The target was a nucleotidyltransferase family protein from Verrucomicrobiales. The site on it spanned several helices, the face of a group of strands and the neighbouring loops, with nonpolar patches set among charged side chains. The binder was a three-helix minibinder of 69 residues.

Target sequence: MSSPIHLQMMPEVTHLLQTLADIATESDLPVLLIGGHAVTALGCPRSTFDIDLLIPRQSAPDWEAVLAKLQYRTFHRSEQFLQMEGTDELPLPPIDFMLVDEEVFEQLHESRFSAQPLATPGVLPLIALKLHAIRQPTRDNIEKDWQDIFSLIRAHGLTLDNSDLRAIVLRHGGERAIERIQTELG

Starting binder sequence: SREELLEIFDELLAAMQDFLRAIFNGDADFDEDLLDELYRRFEEAGFDPNKFYDPFEDTGDALRAIRER

Predicted starting complex, target first:
Amino acid sequence: MSSPIHLQMMPEVTHLLQTLADIATESDLPVLLIGGHAVTALGCPRSTFDIDLLIPRQSAPDWEAVLAKLQYRTFHRSEQFLQMEGTDELPLPPIDFMLVDEEVFEQLHESRFSAQPLATPGVLPLIALKLHAIRQPTRDNIEKDWQDIFSLIRAHGLTLDNSDLRAIVLRHGGERAIERIQTELG
Amino acid sequence: SREELLEIFDELLAAMQDFLRAIFNGDADFDEDLLDELYRRFEEAGFDPNKFYDPFEDTGDALRAIRER
């Protein structure tokens, strides 16, 4: 709490995130926050201007219509993602959506981290994705990924005695990842 | 091309949904070889695949990088 290096969201992004949360509640639209803002909420500070959201694919038209009323326009839409951007007259922060099947969304939502103003996916899926990134041969900043993993484990009071964490670490990072985490947390 | 990169990214996000299912279900149908192939296709198209390894954190940055090509 006392560290001056912890990042805060910019005021306009904070207002937009609250507006999106209010819309989701009032319109009963499912959503989870992902990206840099979500990672910050989970305990890994970083600076980001973009808003990244995860929604069921079937909700994309409803989100598109709501954001159009806020002067967003659709830049690109596919089965897997939706990009919304402001206009030249109103250069709003971009909003990007990862579109997932409803059952995937429900699993992520059921295990969500209840952050404000928007909930995020839980810490275990995030750790699994970071371990996946670490093992890729061309990943160029794996020490940052490791520090993120340690911060997430500490911030959420986890240890390798937690069988779900241990299973994820072993499956996605192997015995070397188990050893690395034991060394850092021990 | 931008169009090619967007198509590869769409396939990557679809494959990453299977990765997410595997996290929750221990499901054996996650295809790591497909992900490796998609990363190689990014590299062949001249794009740094490092921007796509973590879709929860990297999706926005990746989409902007493709858009700027």

All structures and binding effects described here came from computation, and none was measured. Each variant was built on the running best and compared with it. Mutations always refer to the binder, and the residues they contact belong to the target.

The first variant was F19D+L20R, in helix 1. Binder F19 had packed against target A128, L129, H132 and H172, and binder L20 against V104. Predicted affinity for the target fell sharply relative to the starting design. No reliable bound structure emerged, so there were no new contacts to read. Placing two charges against largely nonpolar surface was probably costly, though their shares could not be separated.

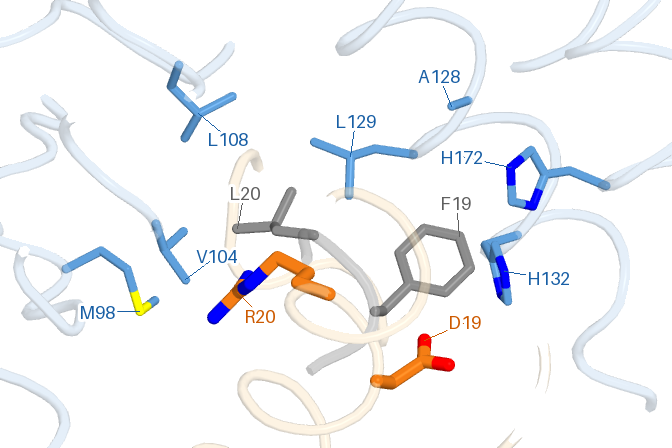
F19D+L20R near target V104, A128, L129, H132 and H172, with old side chains in gray, new ones in orange and target residues in blue. Only one of the repeated predictions is pictured each time, with dashes for its possible hydrogen bonds; the text follows the consensus of the predictions, so the two can differ.

In Q17N+G26P, the original glutamine had hydrogen-bonded to target Q80 and the backbone of D101 and rested on V100, while the loop glycine had no steady partner. The pair boosted predicted affinity and became the running best. N17 gave up Q80, kept the other contacts and added a hydrogen bond to the D101 side chain. P26 only grazed R171. Either the new bond or a stiffer loop could have helped.

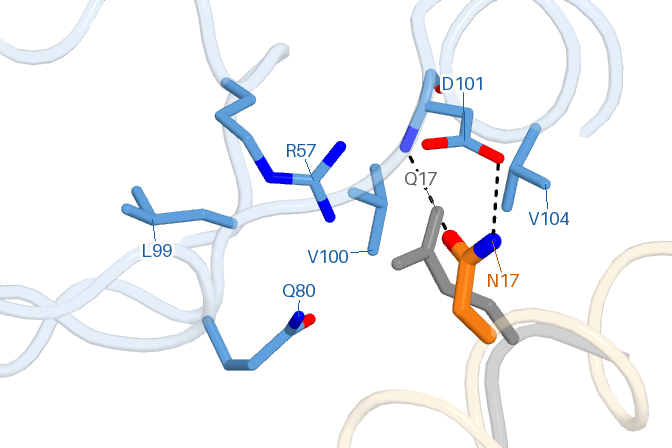
Q17N beside target Q80, V100 and D101.

I23A shortened a helix 1 side chain that had lain against target P125 and A128, with its backbone bonded to R171. The modelled bond with the target was weaker than in the running best. Alanine made only glancing contact with A128, I168 and H172, suggesting that it left this nonpolar patch underfilled.

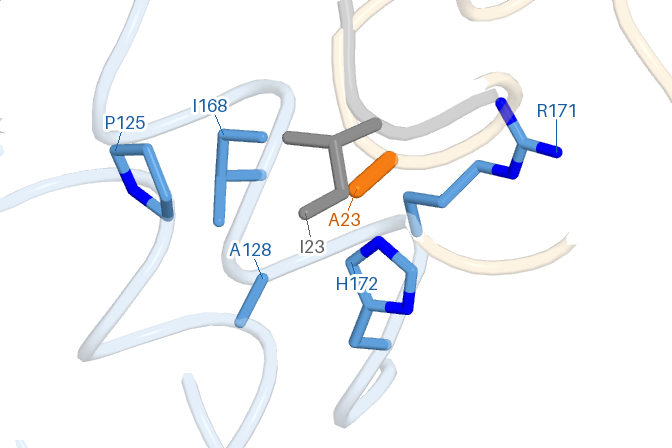
I23A among target P125, A128, I168, R171 and H172.

Y53S replaced a loop tyrosine that had packed on target A133, Q136 and R139 and hydrogen-bonded to T138. Computed affinity decreased. Serine made a hydrogen bond to R139, but the ring's packing vanished, as did links from binder Y39 to H132 and from binder N50 and D58 to R139. The tyrosine seemed to support this whole stretch of interface.

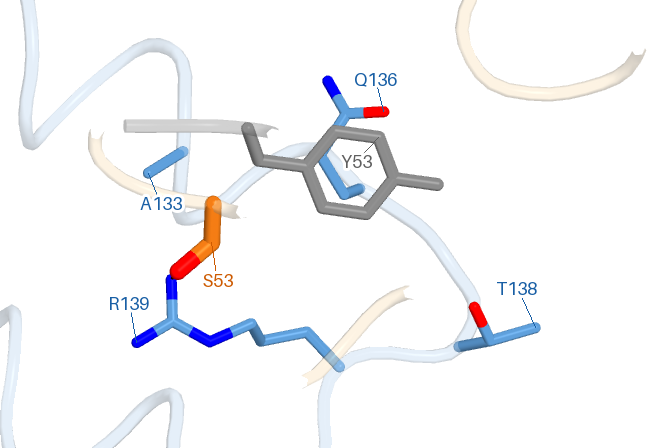
Y53S with target A133, Q136, T138 and R139.

N50E+R64K altered two polar sites. Binder N50 had packed on target R139 and D140 and made backbone-mediated hydrogen bonds with both, while binder R64 had formed salt bridges with D50, E85 and D96 and touched P94. The mutations compromised predicted affinity. E50 sat near the like charge of D140, and K64 retained only the bridge to D50. Either change, or their combination, might have been responsible.

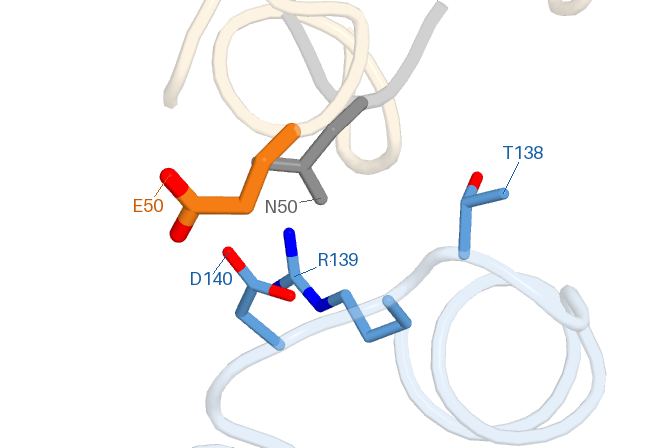
N50E beside target T138, R139 and D140.

N50E was then made alone, replacing the same asparagine at target R139 and D140. The bond with the target was predicted to be about as strong as in the running best, which stayed in place. Glutamate still packed on R139 and bonded to the D140 backbone despite the nearby negative charge. The preceding loss therefore appeared to require R64K, at least in that background.

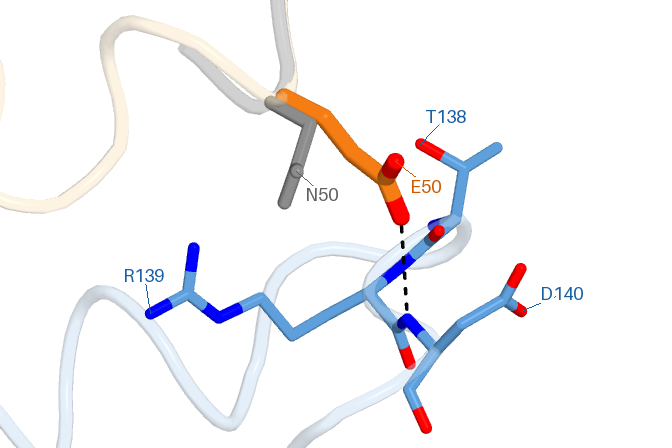
N50E as a single mutation, with target T138, R139 and D140.

L20I changed the branching of a residue that had touched target V104 and L129. Predicted affinity was maintained, and the leucine stayed. Isoleucine kept V104 and exchanged L129 for L108, plausibly an even trade of nonpolar contact.

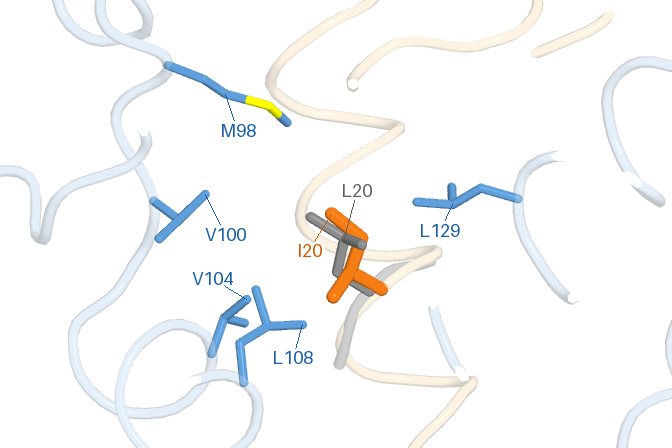
L20I among target V104, L108 and L129.

In D54S+L63Q, the loop aspartate had formed a salt bridge with target K130, and the helix 3 leucine had covered H76, F81 and Q83. The mutations spared computed affinity and were not kept. S54 settled against L129, while Q63 packed on F81, Q83 and D96 and hydrogen-bonded to Q83 and the F97 backbone. These contacts may have offset the lost salt bridge and some lost packing by binder L20 and F56.

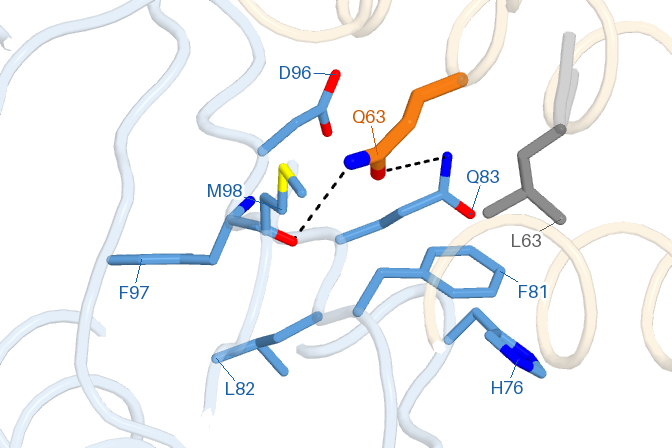
L63Q over target H76, F81, Q83, D96 and F97.

T59F enlarged a helix 3 residue that had touched only target F81. The modelled bond was stronger, and this variant became the running best. Phenylalanine reached I34, D52, F81, D96, F97 and M98, and binder L6 also came against F81. The ring most likely filled room on the strand face that threonine had left empty, outweighing the contacts lost between binder F56 and M98 and between binder L20 and L129.

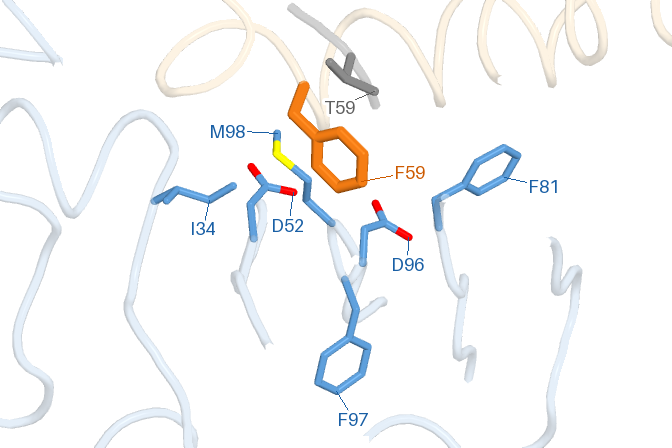
T59F with target I34, D52, F81, D96, F97 and M98.

F24S+Y39H changed two aromatics. Binder F24 had packed on target Q107, L108 and P125, and Y39, in helix 2, had hydrogen-bonded to H132 and leaned on Q136. Predicted affinity decreased against the running best. S24 reached only Q107, and H39 scarcely met H132 and Q136. Both smaller residues surrendered contact, so either could have caused the loss.

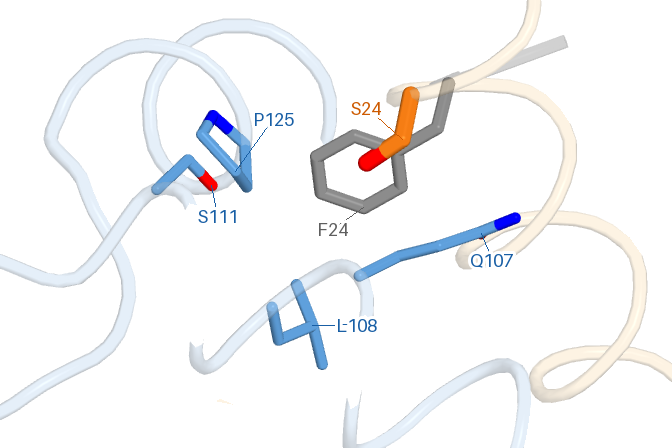
F24S near target Q107, L108 and P125.

N17Q+R64K restored the original glutamine and shortened the basic residue in helix 3. Binder N17 had been contacting target D101, and R64 now bridged only to D50. The pair left predicted affinity about unchanged and was set aside. Q17 regained Q80 and V100, while K64 hardly reached D50. Unless the effects cancelled, either amide served at position 17, and the arginine was dispensable in this background.

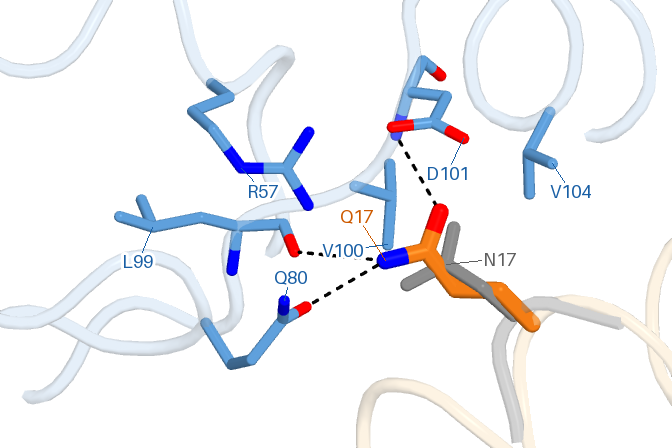
N17Q beside target Q80, V100 and D101.

E32D+E43Q made conservative changes in helix 2, where binder E32 had paired with target R135 and E43 had just brushed T138. The computed bond was about as strong as in the running best, and neither mutation was retained. D32 preserved the salt bridge and Q43 remained marginal, consistent with the unchanged result.

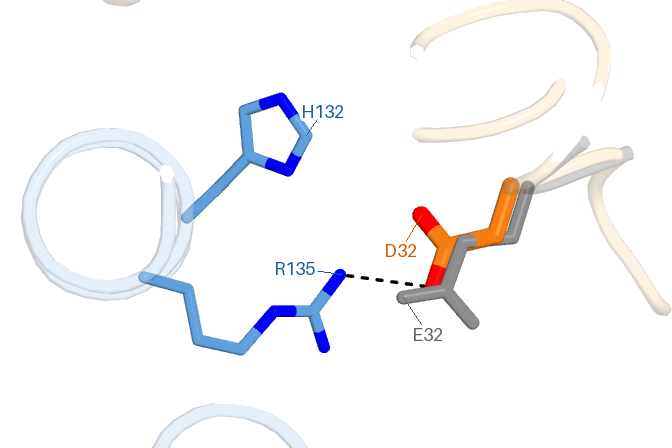
E32D with target H132 and R135.

In I23M+R64Y, the isoleucine had packed on target P125 and A128, and the arginine had paired with D50. Predicted affinity held level, so the running best stood. Methionine kept both contacts and added L129, although binder F19 lost A128. Y64 found no steady partner. Unlike alanine, methionine apparently had enough bulk for position 23.

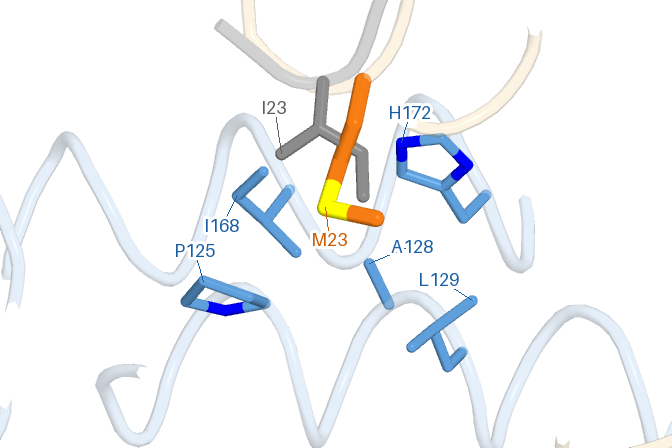
I23M among target P125, A128 and L129.

E32W put a large ring in place of the glutamate paired with target R135. The mutation spared modelled affinity and was not adopted. Tryptophan packed against the arginine, as aromatic rings often do. Either that contact compensated for the salt bridge or the bridge had contributed little.

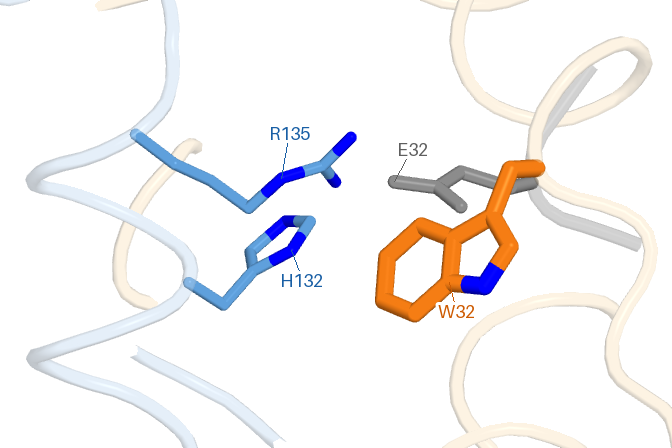
E32W next to target H132 and R135.

F56L+D58N lay in helix 3. Binder F56 had packed on target I34, L54, L108, P121 and L129 and made a backbone hydrogen bond with G35, while D58 had no steady partner. The predicted bond was stronger, making this the running best. L56 kept G35, P121 and L129 and took up P125 and L126 in place of the others. Binder M16, I23 and F30 gained contacts with L129, I168 and H172, respectively, and N58 remained unengaged. Leucine may have let the binder seat better, but removing a negative charge could also have mattered.

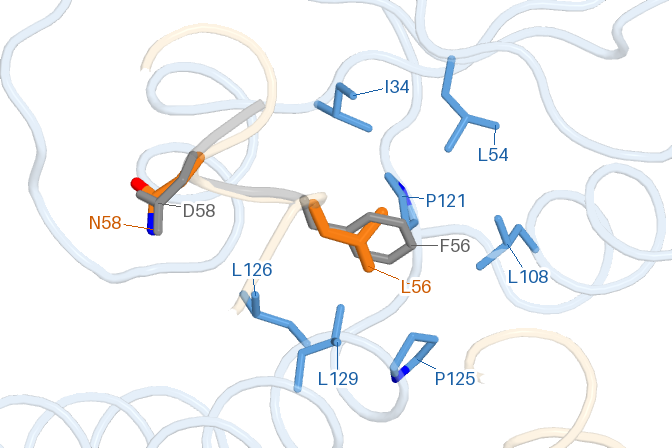
F56L+D58N with target I34, L54, L108, P121, P125, L126 and L129.

In F24Y+A28G, the phenylalanine had rested on target Q107, L108 and P125, and the loop alanine had bonded to R171 through its backbone. Computed affinity was maintained, and the pair was not carried forward. Y24 hydrogen-bonded to S111 and packed on S111, L124 and P125, apparently a fair exchange. G28 kept the R171 bond, which needed no side chain.

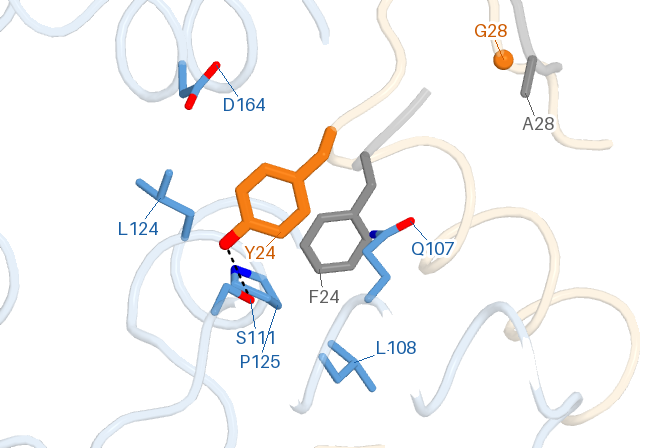
F24Y+A28G with target Q107, L108, S111, L124 and P125.

E57N neutralized a helix 3 residue that had touched target V39 and formed salt bridges with R46 and K130, close to the like charge of D148. The mutation left predicted affinity much the same and was not kept. Asparagine retained V39 and hydrogen-bonded to R46, which also gained binder D61 as a partner. That pairing and relief from D148 may have balanced the lost bridges.

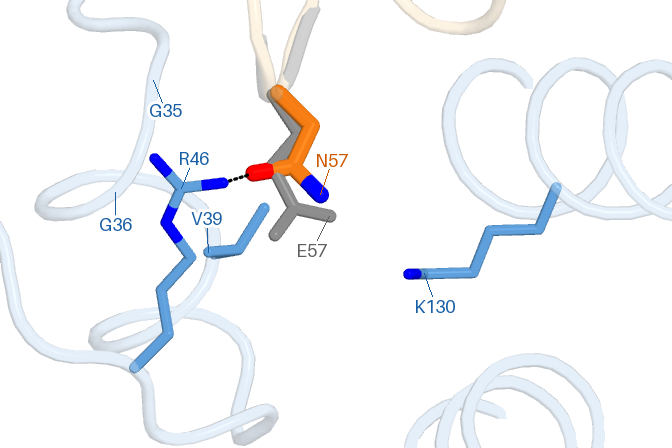
N57 replacing E57 near target V39, R46 and K130.

L20R+L63F replaced two leucines, the first against target V104 and the second against F81, Q83 and D96. The modelled bond was far weaker than in the running best. Both new residues kept those partners, so their own contacts did not explain the drop. Nearby in helix 1, however, binder L13 lost M98, M16 lost L129, and N17 lost its bond to the D101 backbone. L20R had now appeared in both large losses, making arginine at this nonpolar site the likelier cause, though it was never tested alone.

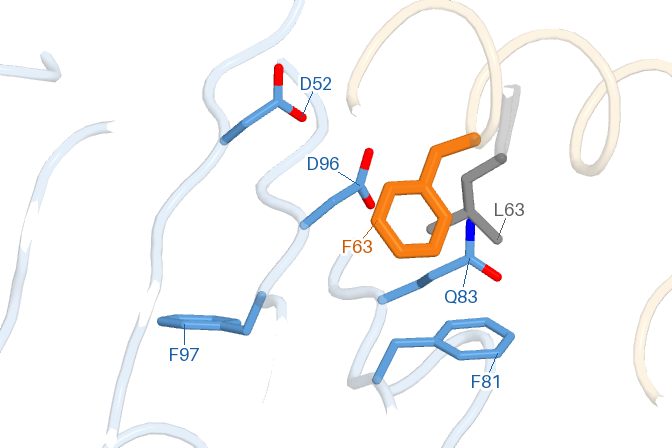
L63F over target F81, Q83 and D96.

The best design overall carried Q17N+G26P+F56L+D58N+T59F. It was predicted to bind far better than the start, with a confidently modelled interface.

Final binder sequence: SREELLEIFDELLAAMNDFLRAIFNPDADFDEDLLDELYRRFEEAGFDPNKFYDPLENFGDALRAIRER

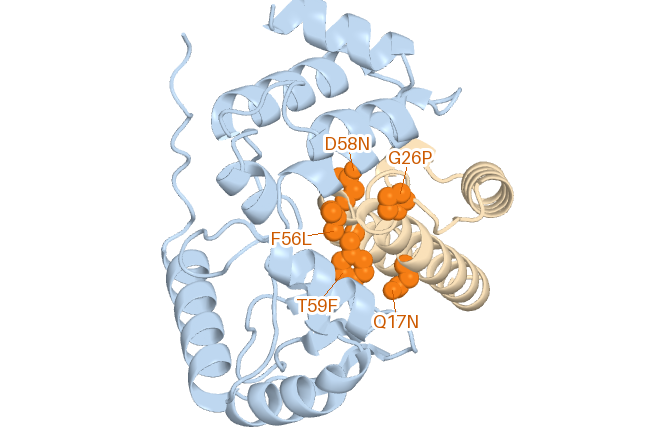
The final complex, with the target in pale blue, the binder in pale orange and side chains that differ from the start as orange spheres.

Overall, the predictions favored well-fitted nonpolar packing. The clearest single gain came from an aromatic ring at binder 59, against target I34, F81, F97 and M98. Binder 23 needed a substantial nonpolar side chain, such as isoleucine or methionine, at target P125 and A128, and binder 53 favored tyrosine along target A133 and Q136 to R139. Leucine or isoleucine suited binder 20 at target V104. Evidence from paired mutations, and so less certain, supported aromatics at binder 19, 24 and 39, leucine at 56 with asparagine at 58, and proline at 26 with an amide at 17 facing target D101.

The polar positions were more forgiving. Binder 32, 50 and 57 each accepted a change of charge without predicted gain or loss, while the value of arginine at 64 seemed to depend on the background. The predictions argued against cutting 23 or 53 down to small residues, shrinking 24 and 39 together, combining glutamate at 50 with lysine at 64 and, most strongly, variants that brought charge to the nonpolar face of helix 1 at 19 and 20.